Scientist: The target is an HPt domain-containing protein from Archaea: MDGFDAEEWAEMQEMYINHTTKELAKIQEDIDNIIIDSLRTFGHNIKGSGGMYGFEEVTNLGTKIEASAKANDRNKIKLLLEELSDFLKTKI

The starting nanobody, numbered sequentially along its chain, is: QVQLVESGGGSVQAGGSLRLSCAASGYTISEADIAWFRQAPGKGDERVAVIFTARGKTNYADSVKGRFTISQDNAKNTVYLQMNSLKPEDTALYYCASHRFLSEYEYEFNWGQGTQVTVSS

Folding the sequences together gives this model.
């Protein structure tokens, strides 16, 4: 049942984008100190939340971030975080 | 402490029905948005249905529209997924997740552990 008012849905999506943008900024600022399991958790969570709020690209990047964290590949995670940042900027 | 526990999975023949439950503890479900996801073998996660509990609004994946219904029972602090007209391609691990905004800069996201649904032809 898709009973959303388009304005209500857009407001919820905007809140999600704003929260995720701020969370990512804190991660990038602290990137040298964040343990890799925290990056895995971030990826795992945005994989779910991206799907919940209709952002397939956030889900895709979350999946890749989670997989890269399980592989201990911090350099790839940093690149993926930049891709996520670029995507979020297109939605502000 | 927030926990989400799924139940109601099992094996059923094509055309059959199942009802999944996602019972929450540690918070009131009306404070959160609740979604059902599924992961089939060799596929990524698919968001199947979401209920935005405070606003009472729902959204479904195209693959399940008209067959699945998500609902909430606030008295039992539980979200349900009624699955009708099941097909073999609905076979997956089904799990729920919750999301709530805590403040302007903070949210909480939680996953359940999942319940298996197997649909045989």
């Amino acid at each position: 049942m898709d009973g959303f008012d388009a304005e209500e849905w857009a407001e919820m999506q905007e809140m999600y984008i704003n929260h995720t943008t701020k969370e990512l900024a804190k991660i990038q600022e602290d990137i040298d100190n964040i343990i890799i399991d925290s990056l895995r958790t971030f990826g795992h969570n945005i994989k779910g939340s991206g799907g919940m709020y209709g952002f397939e690209e956030v889900t895709n990047l979350g999946t890749k971030i989670e997989a890269s964290a399980k592989a201990n590949d911090r350099n790839k995670i940093k690149l993926l975080l930049e891709e996520l940042s670029d995507f979020l900027k297109t939605k502000i | 402490q927030v926990q989400l526990v799924e139940s109601g999975g099992g094996s059923v023949q094509a055309g059959g029905s199942l009802r999944l439950s996602c019972a929450a503890s540690g918070y009131t479900i009306s404070e959160a948005d609740i979604a059902w996801f599924r992961q089939a073998p060799g596929k990524g996660d698919e968001r199947v249905a979401v209920i935005f509990t405070a606003r009472g609004k729902t959204n479904y994946a195209d693959s399940v529209k008209g067959r699945f219904t998500i609902s909430q029972d606030n008295a039992k602090n539980t979200v349900y997924l009624q699955m009708n007209s099941l097909k073999p391609e609905d076979t997956a691990l089904y799990y729920c997740a919750s999301h709530r905004f805590l403040s302007e800069y903070e949210y909480e996201f939680n996953w359940g552990q999942g319940t298996q649904v197997t649909v045989s032809s």

Colleague: All structures and binding changes here are computed predictions, unconfirmed by measurement.

Scientist: Is binding enhanced by changing the nanobody's threonine 58 to valine and histidine 99 to valine?

Colleague: No, predicted binding is essentially unaltered, so the starting design remains the parent sequence. In CDR2, Val58 loses a hydrogen bond to the backbone of target Met1. In CDR3, Val99 still lies against target Met52 and Tyr53 but cannot hydrogen-bond to the tyrosine. These bonds may be dispensable, or offset by new framework contacts with target Met52.

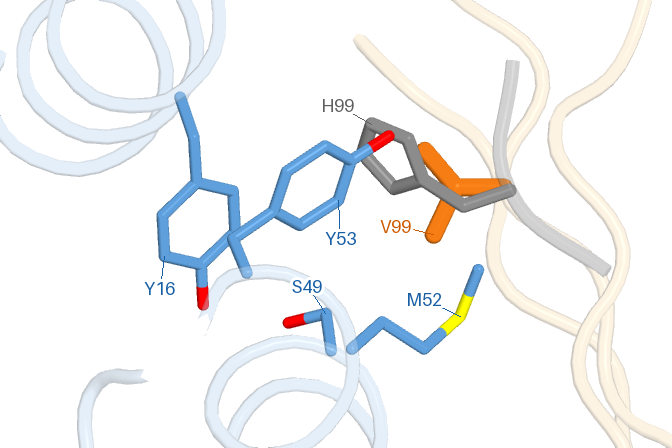
Histidine 99 to valine, with the old side chain gray, the new one orange, and target Tyr16, Ser49, Met52 and Tyr53 blue. Only one of the repeated predictions is pictured each time, with dashes for its possible hydrogen bonds; some don't hold up in repeat predictions, and the text doesn't count them.

Scientist: How's binding affected by phenylalanine 52 to valine with asparagine 59 to arginine, both in CDR2?

Colleague: It isn't, really, in the prediction. The smaller Val52 keeps target Phe4 and Met12 but no longer reaches Trp9 or Tyr53. Arg59 gives up a hydrogen bond to target Asp2 and settles against Trp9, perhaps covering some of the surface the ring vacates.

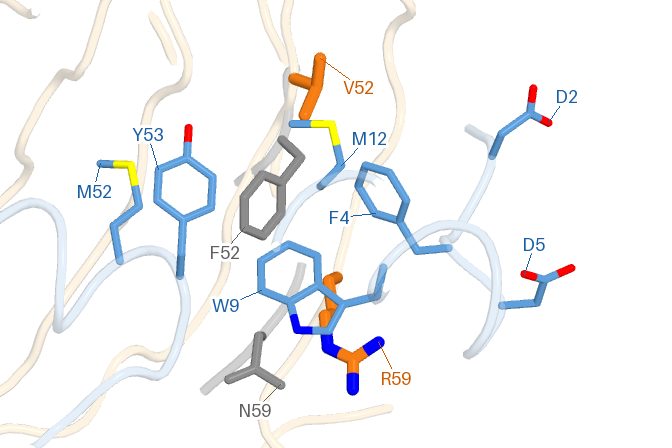
Phenylalanine 52 to valine and asparagine 59 to arginine, near target Asp2, Phe4, Trp9 and Met12.

Scientist: Is aspartate 33 to proline with glutamate 106 to threonine predicted to strengthen or weaken binding?

Colleague: Neither; predicted binding stays about the same. In CDR1, Pro33 trades a hydrogen bond to target Tyr53 for nonpolar contact with Met52, plausibly an even exchange. CDR3 position 106 only grazes target His19 with either side chain.

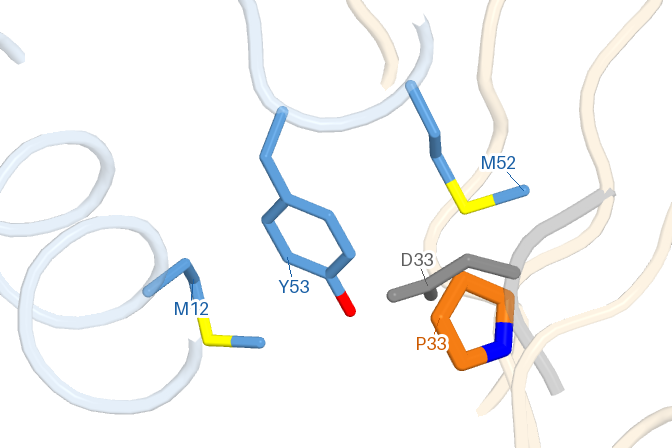
Aspartate 33 to proline, beside target Met12, Met52 and Tyr53.

Scientist: Is binding enhanced by asparagine 59 to glycine with phenylalanine 109 to isoleucine?

Colleague: No, it's predicted to be diminished. In CDR3, Phe109 spreads across target Asn45, Gly48, Ser49 and Met52, while Ile109 reaches only Asn45 and Ser49. A flat ring may suit the helix surface that the target's glycine leaves open. Gly59 also loses the bond to target Asp2, so either substitution could contribute.

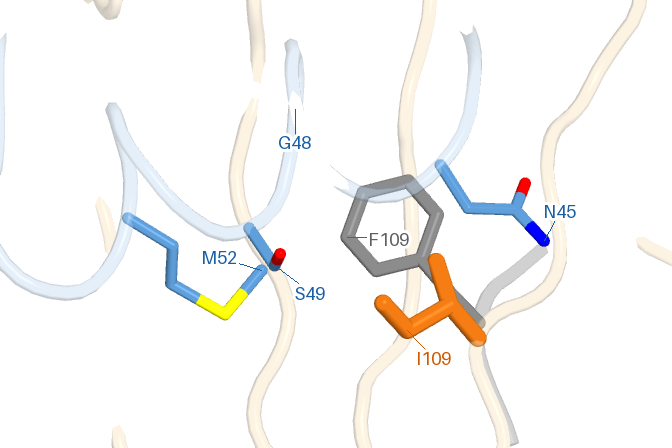
Phenylalanine 109 to isoleucine, against target Asn45, Gly48, Ser49 and Met52.

Scientist: How's binding affected by phenylalanine 52 to leucine with phenylalanine 109 to asparagine?

Colleague: Negatively, according to the prediction. The parent sequence's rings cover separate patches, around target Trp9 and Gly48 respectively. Removing both may cost too much nonpolar packing, but the variant cannot be placed reliably on the target, so its contacts are unknown.

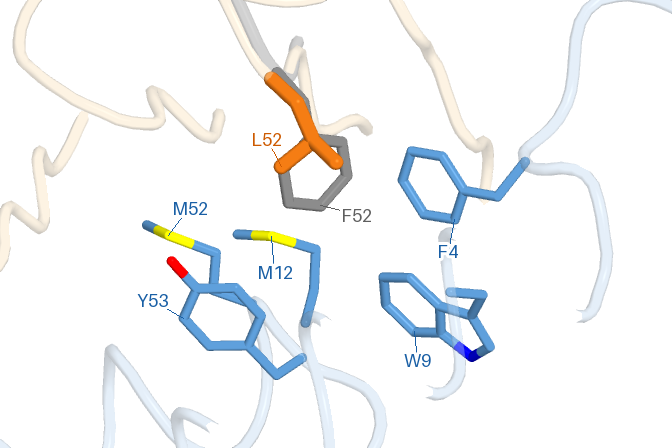
Phenylalanine 52 to leucine, with target Phe4, Trp9, Met12 and Tyr53.

Scientist: Should threonine 58 to serine with phenylalanine 109 to glutamine strengthen or weaken binding?

Colleague: Neither; computed binding is about level. Ser58 loses the backbone bond to target Met1, and Gln109 retains only target Asn45. The nanobody's His99 gains contact with target Tyr16, but other hydrogen bonds disappear. The contacts don't explain why this is tolerated.

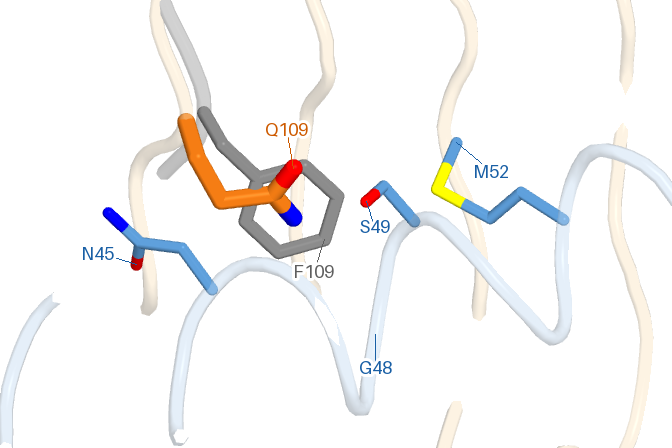
Phenylalanine 109 to glutamine, near target Asn45, Gly48, Ser49 and Met52.

Scientist: Does aspartate 33 to asparagine with phenylalanine 109 to glycine enhance binding?

Colleague: No, modelled binding is diminished. Asn33 preserves the hydrogen bond to target Tyr53, which needs no charge. Gly109, lacking a side chain, merely brushes target His44 and Asn45. Lost packing is a likely cause, although the paired substitution prevents a firm attribution.

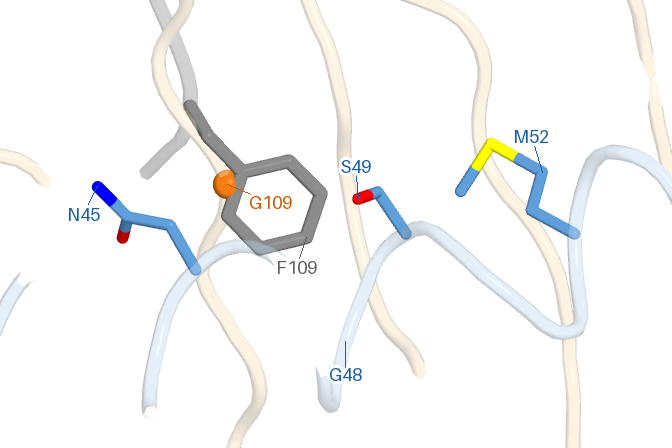
Phenylalanine 109 to glycine, facing target Asn45, Gly48, Ser49 and Met52.

Scientist: How's binding affected by lysine 57 to tyrosine with histidine 99 to tryptophan?

Colleague: Hardly at all, as predicted. In CDR2, Lys57 forms a salt bridge with target Glu8 and a hydrogen bond to the Gly3 backbone; Tyr57 instead rests on target Phe4, Glu8 and Met12. The larger Trp99 extends to target Tyr16 and His19 but loses the Tyr53 hydrogen bond. Added packing may balance the lost polar interactions.

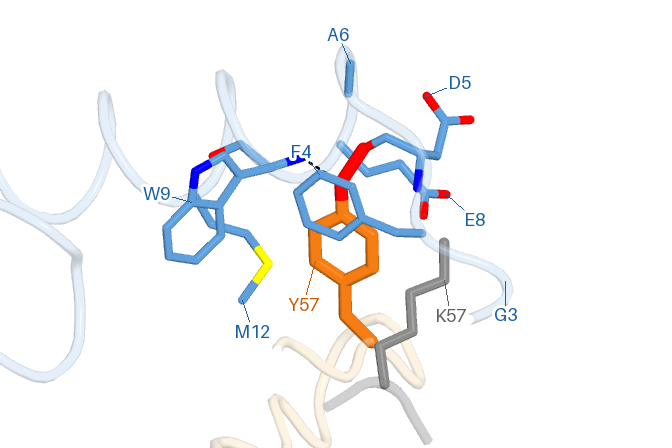
Lysine 57 to tyrosine, near target Gly3, Phe4, Glu8 and Met12.

Scientist: Is arginine 55 to tyrosine with phenylalanine 109 to isoleucine predicted to strengthen or weaken binding?

Colleague: Predicted to weaken it. In CDR2, Tyr55 touches target Met12 as the arginine does, while Ile109 again misses target Gly48 and Met52. Seeing this outcome with different partner substitutions casts suspicion on the isoleucine, without isolating it.

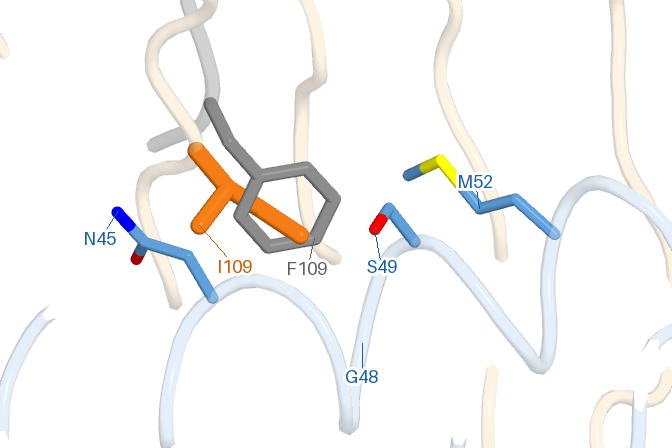
Phenylalanine 109 to isoleucine, beside target Asn45, Gly48, Ser49 and Met52.

Scientist: Is binding enhanced by arginine 55 to asparagine with phenylalanine 109 to asparagine?

Colleague: No, it's expected to be diminished. Short polar side chains may be poor replacements for Arg55 against target Met12 and Phe109 against the target helix. The modelled arrangement is too uncertain to check that idea.

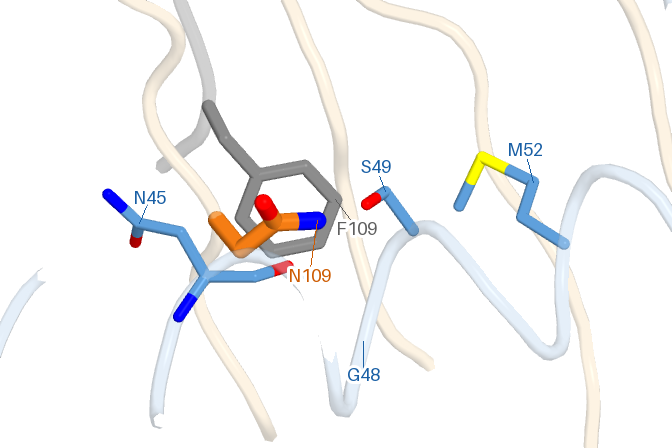
Phenylalanine 109 to asparagine, with target Asn45, Gly48, Ser49 and Met52.

Scientist: How's binding affected by aspartate 33 to lysine with phenylalanine 109 to threonine?

Colleague: Negatively, in the computation. Lys33 reverses the charge where the parent sequence hydrogen-bonds to target Tyr53, and Thr109 offers much less surface than a ring. Either could matter, but there is no dependable structure to distinguish them.

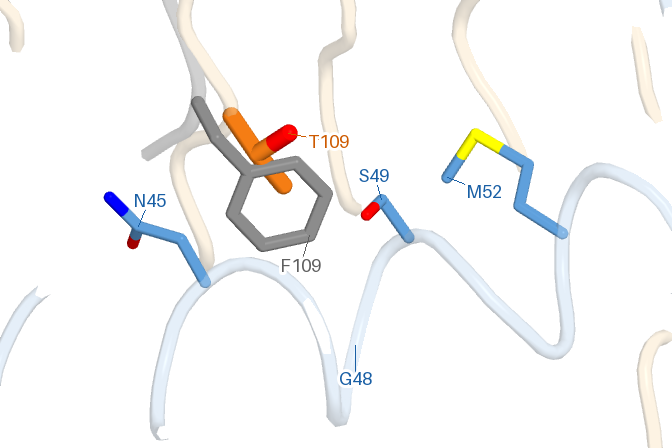
Phenylalanine 109 to threonine, with target Asn45, Gly48, Ser49 and Met52.

Scientist: Would serine 103 to glycine with phenylalanine 109 to arginine strengthen or weaken binding?

Colleague: It's predicted to weaken it greatly. Ser103 bonds to target His19 through its backbone, which glycine could also do, though it may loosen CDR3. Arg109 brings a charge to the patch around target Gly48 and Met52, where burial could be costly. Both ideas are tentative because the variant's placement is unresolved.

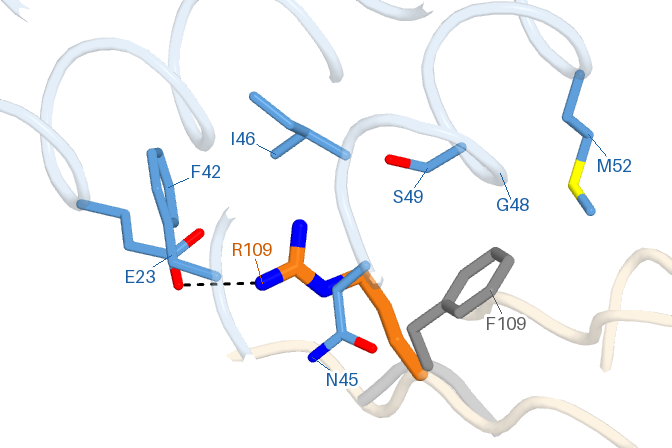
Phenylalanine 109 to arginine, with target Glu23, Asn45, Gly48, Ser49 and Met52.

Scientist: Is binding enhanced by lysine 57 to alanine with phenylalanine 101 to tyrosine?

Colleague: Yes, predicted binding is enhanced, and this variant becomes the parent sequence. Ala57 keeps contact with target Phe4 while giving up the Glu8 salt bridge. In CDR3, Tyr101 stays against target Met15 and His19 and gains a hydrogen bond to the Tyr16 backbone, something its added hydroxyl allows. Framework Phe37 also shifts from target Gly48 to Gly51 and Met52. Neither substitution can take the credit alone.

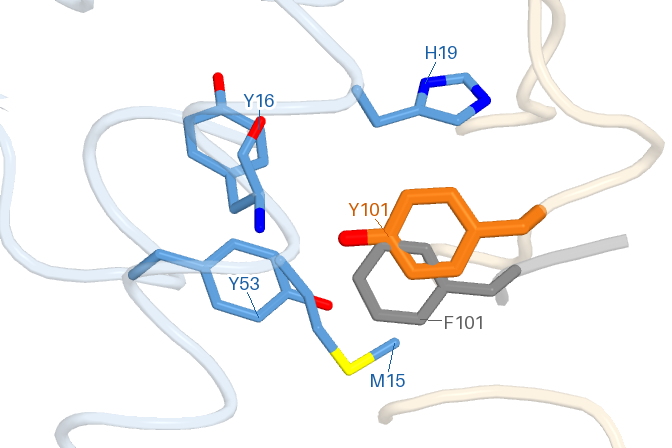
Phenylalanine 101 to tyrosine, among target Met15, Tyr16, His19 and Tyr53.

Scientist: How's binding affected by returning tyrosine 101 to phenylalanine while changing tyrosine 105 to aspartate?

Colleague: It isn't, really, by prediction, so the parent sequence stands. Phe101 replaces the hydrogen bond to target Tyr16 with packing. In CDR3, Tyr105 lies along target Lys22 and Lys26, whereas Asp105 forms a salt bridge with Lys22. Either the hydroxyl at 101 matters little, or other changes compensate.

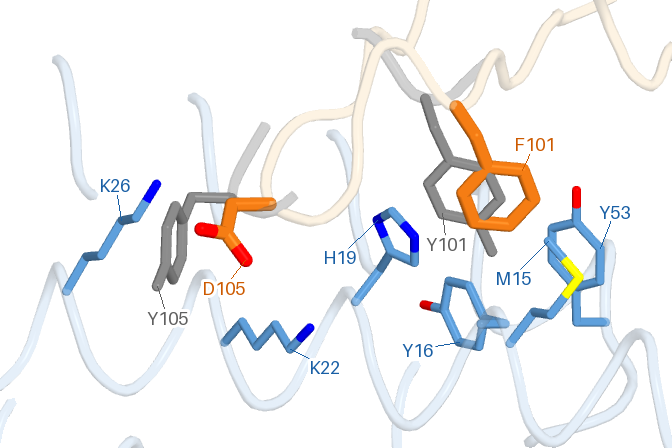
Tyrosine 101 to phenylalanine and tyrosine 105 to aspartate, near target Tyr16, His19, Lys22 and Lys26.

Scientist: Is alanine 57 to leucine with tyrosine 107 to serine predicted to strengthen or weaken binding?

Colleague: Predicted to strengthen it greatly, and both substitutions join the parent sequence. Leu57 rests against target Glu8 instead of Phe4. In CDR3, the bulky Tyr107 contacts target His19, Glu23 and Asn45, while Ser107 simply hydrogen-bonds to Glu23. A compact donor may let the loop sit better, consistent with the nanobody's His99 now reaching target Ser49, but the leucine could be just as important.

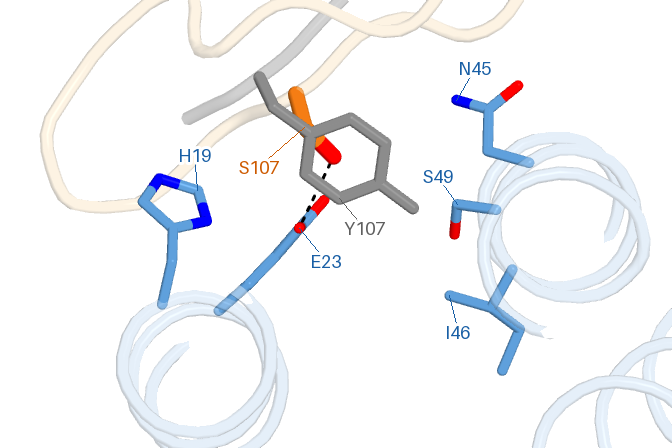
Tyrosine 107 to serine, near target His19, Glu23, Asn45 and Ser49.

Scientist: Is binding enhanced by alanine 35 to tyrosine with glutamate 108 to histidine?

Colleague: No, predicted binding is sharply diminished. CDR1 position 35 touches target Met52 either way, and CDR3 position 108 only skims target Asn45. However, the nanobody's Asp33 loses packing with target Tyr53, Phe37 leaves target Gly51, and Arg47 loses its bond to the target Met52 backbone. That suggests the large tyrosine crowds its neighbors, though the histidine may contribute.

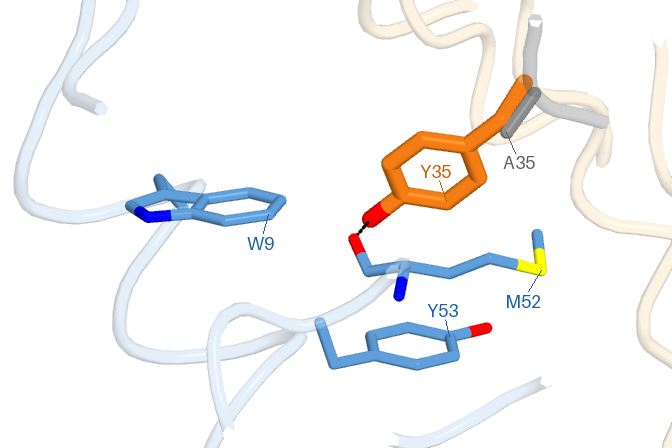
Alanine 35 to tyrosine, beside target Trp9, Met52 and Tyr53.

Scientist: How's binding affected by tyrosine 105 to aspartate with phenylalanine 109 to valine?

Colleague: There's no real predicted change. Asp105 stays against target Lys22 and Lys26 and adds a salt bridge to the latter. Val109 loses target Gly48 and Met52. The charge pairing, along with new CDR2 contacts to target Phe4, may make up for the missing ring.

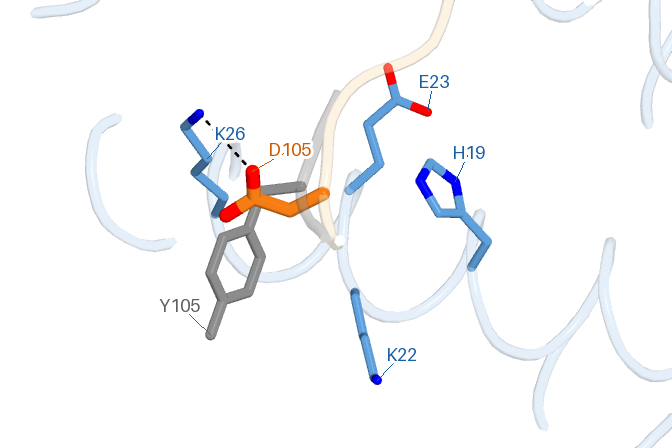
Tyrosine 105 to aspartate, near target His19, Lys22, Glu23 and Lys26.

Scientist: Should tyrosine 101 to valine with glutamate 104 to threonine strengthen or weaken binding?

Colleague: Neither; predicted binding stays about the same. Val101 loses target Met15 but keeps His19. In CDR3, Thr104 gives up the salt bridge to target Lys22 while its backbone still bonds to His19. The retained contacts with that histidine may be enough here.

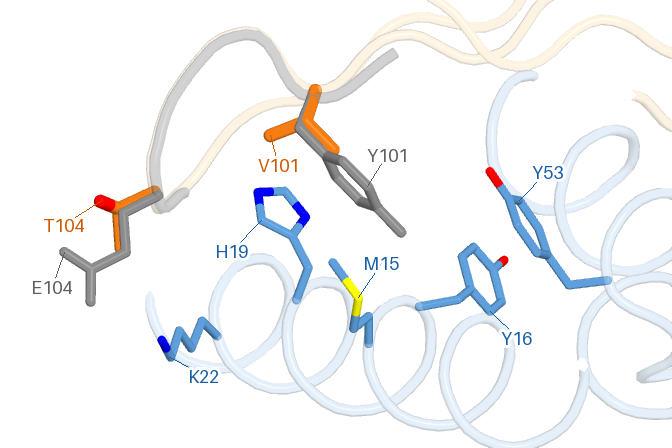
Glutamate 104 to threonine and tyrosine 101 to valine, near target Met15, His19 and Lys22.

Scientist: Which design comes out best overall?

Colleague: The one carrying lysine 57 to leucine, phenylalanine 101 to tyrosine and tyrosine 107 to serine. It is predicted to bind far better than the start, with a confidently modelled interface. Its sequence is: QVQLVESGGGSVQAGGSLRLSCAASGYTISEADIAWFRQAPGKGDERVAVIFTARGLTNYADSVKGRFTISQDNAKNTVYLQMNSLKPEDTALYYCASHRYLSEYESEFNWGQGTQVTVSS

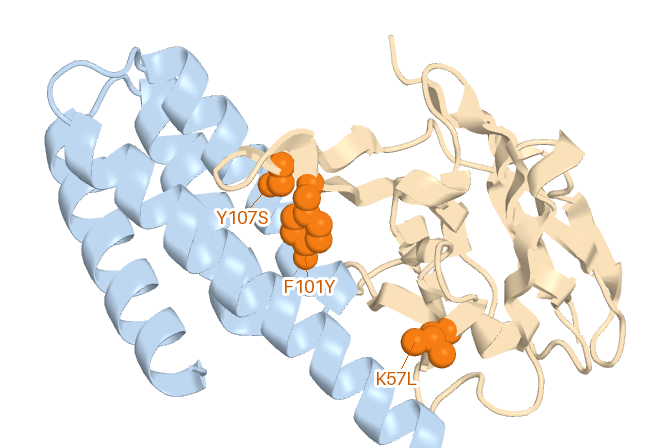
The whole final complex, with the target pale blue, the nanobody pale orange, and side chains that differ from the start as orange spheres.

Scientist: What does this target want from a binder?

Colleague: The predictions favor close packing over target Gly48 to Tyr53, supplied by the nanobody's Ala35, Phe37, His99, Phe109 and Trp111, with hydrogen bonds from Asp33, Arg47 and His99. They favor keeping position 35 small and phenylalanine at 109. Most variants replacing that ring fare worse, especially the one with arginine, although those with glutamine or valine hold level.

Along target Met15 to Lys26, they favor a CDR3 whose backbone at 103 and 104 bonds to target His19, with Tyr101 alongside and a small hydrogen-bond donor at 107 facing target Glu23. Nanobody positions 101, 104 and 105 appear to tolerate other side chains. In CDR2, leucine is favored at 57, and lysine's salt bridge there seems unnecessary.

The main things to avoid are bulk at 35 and stripping the ring from 109, particularly for a positive charge. Because every variant pairs substitutions, these preferences for individual positions remain inferences from the predictions.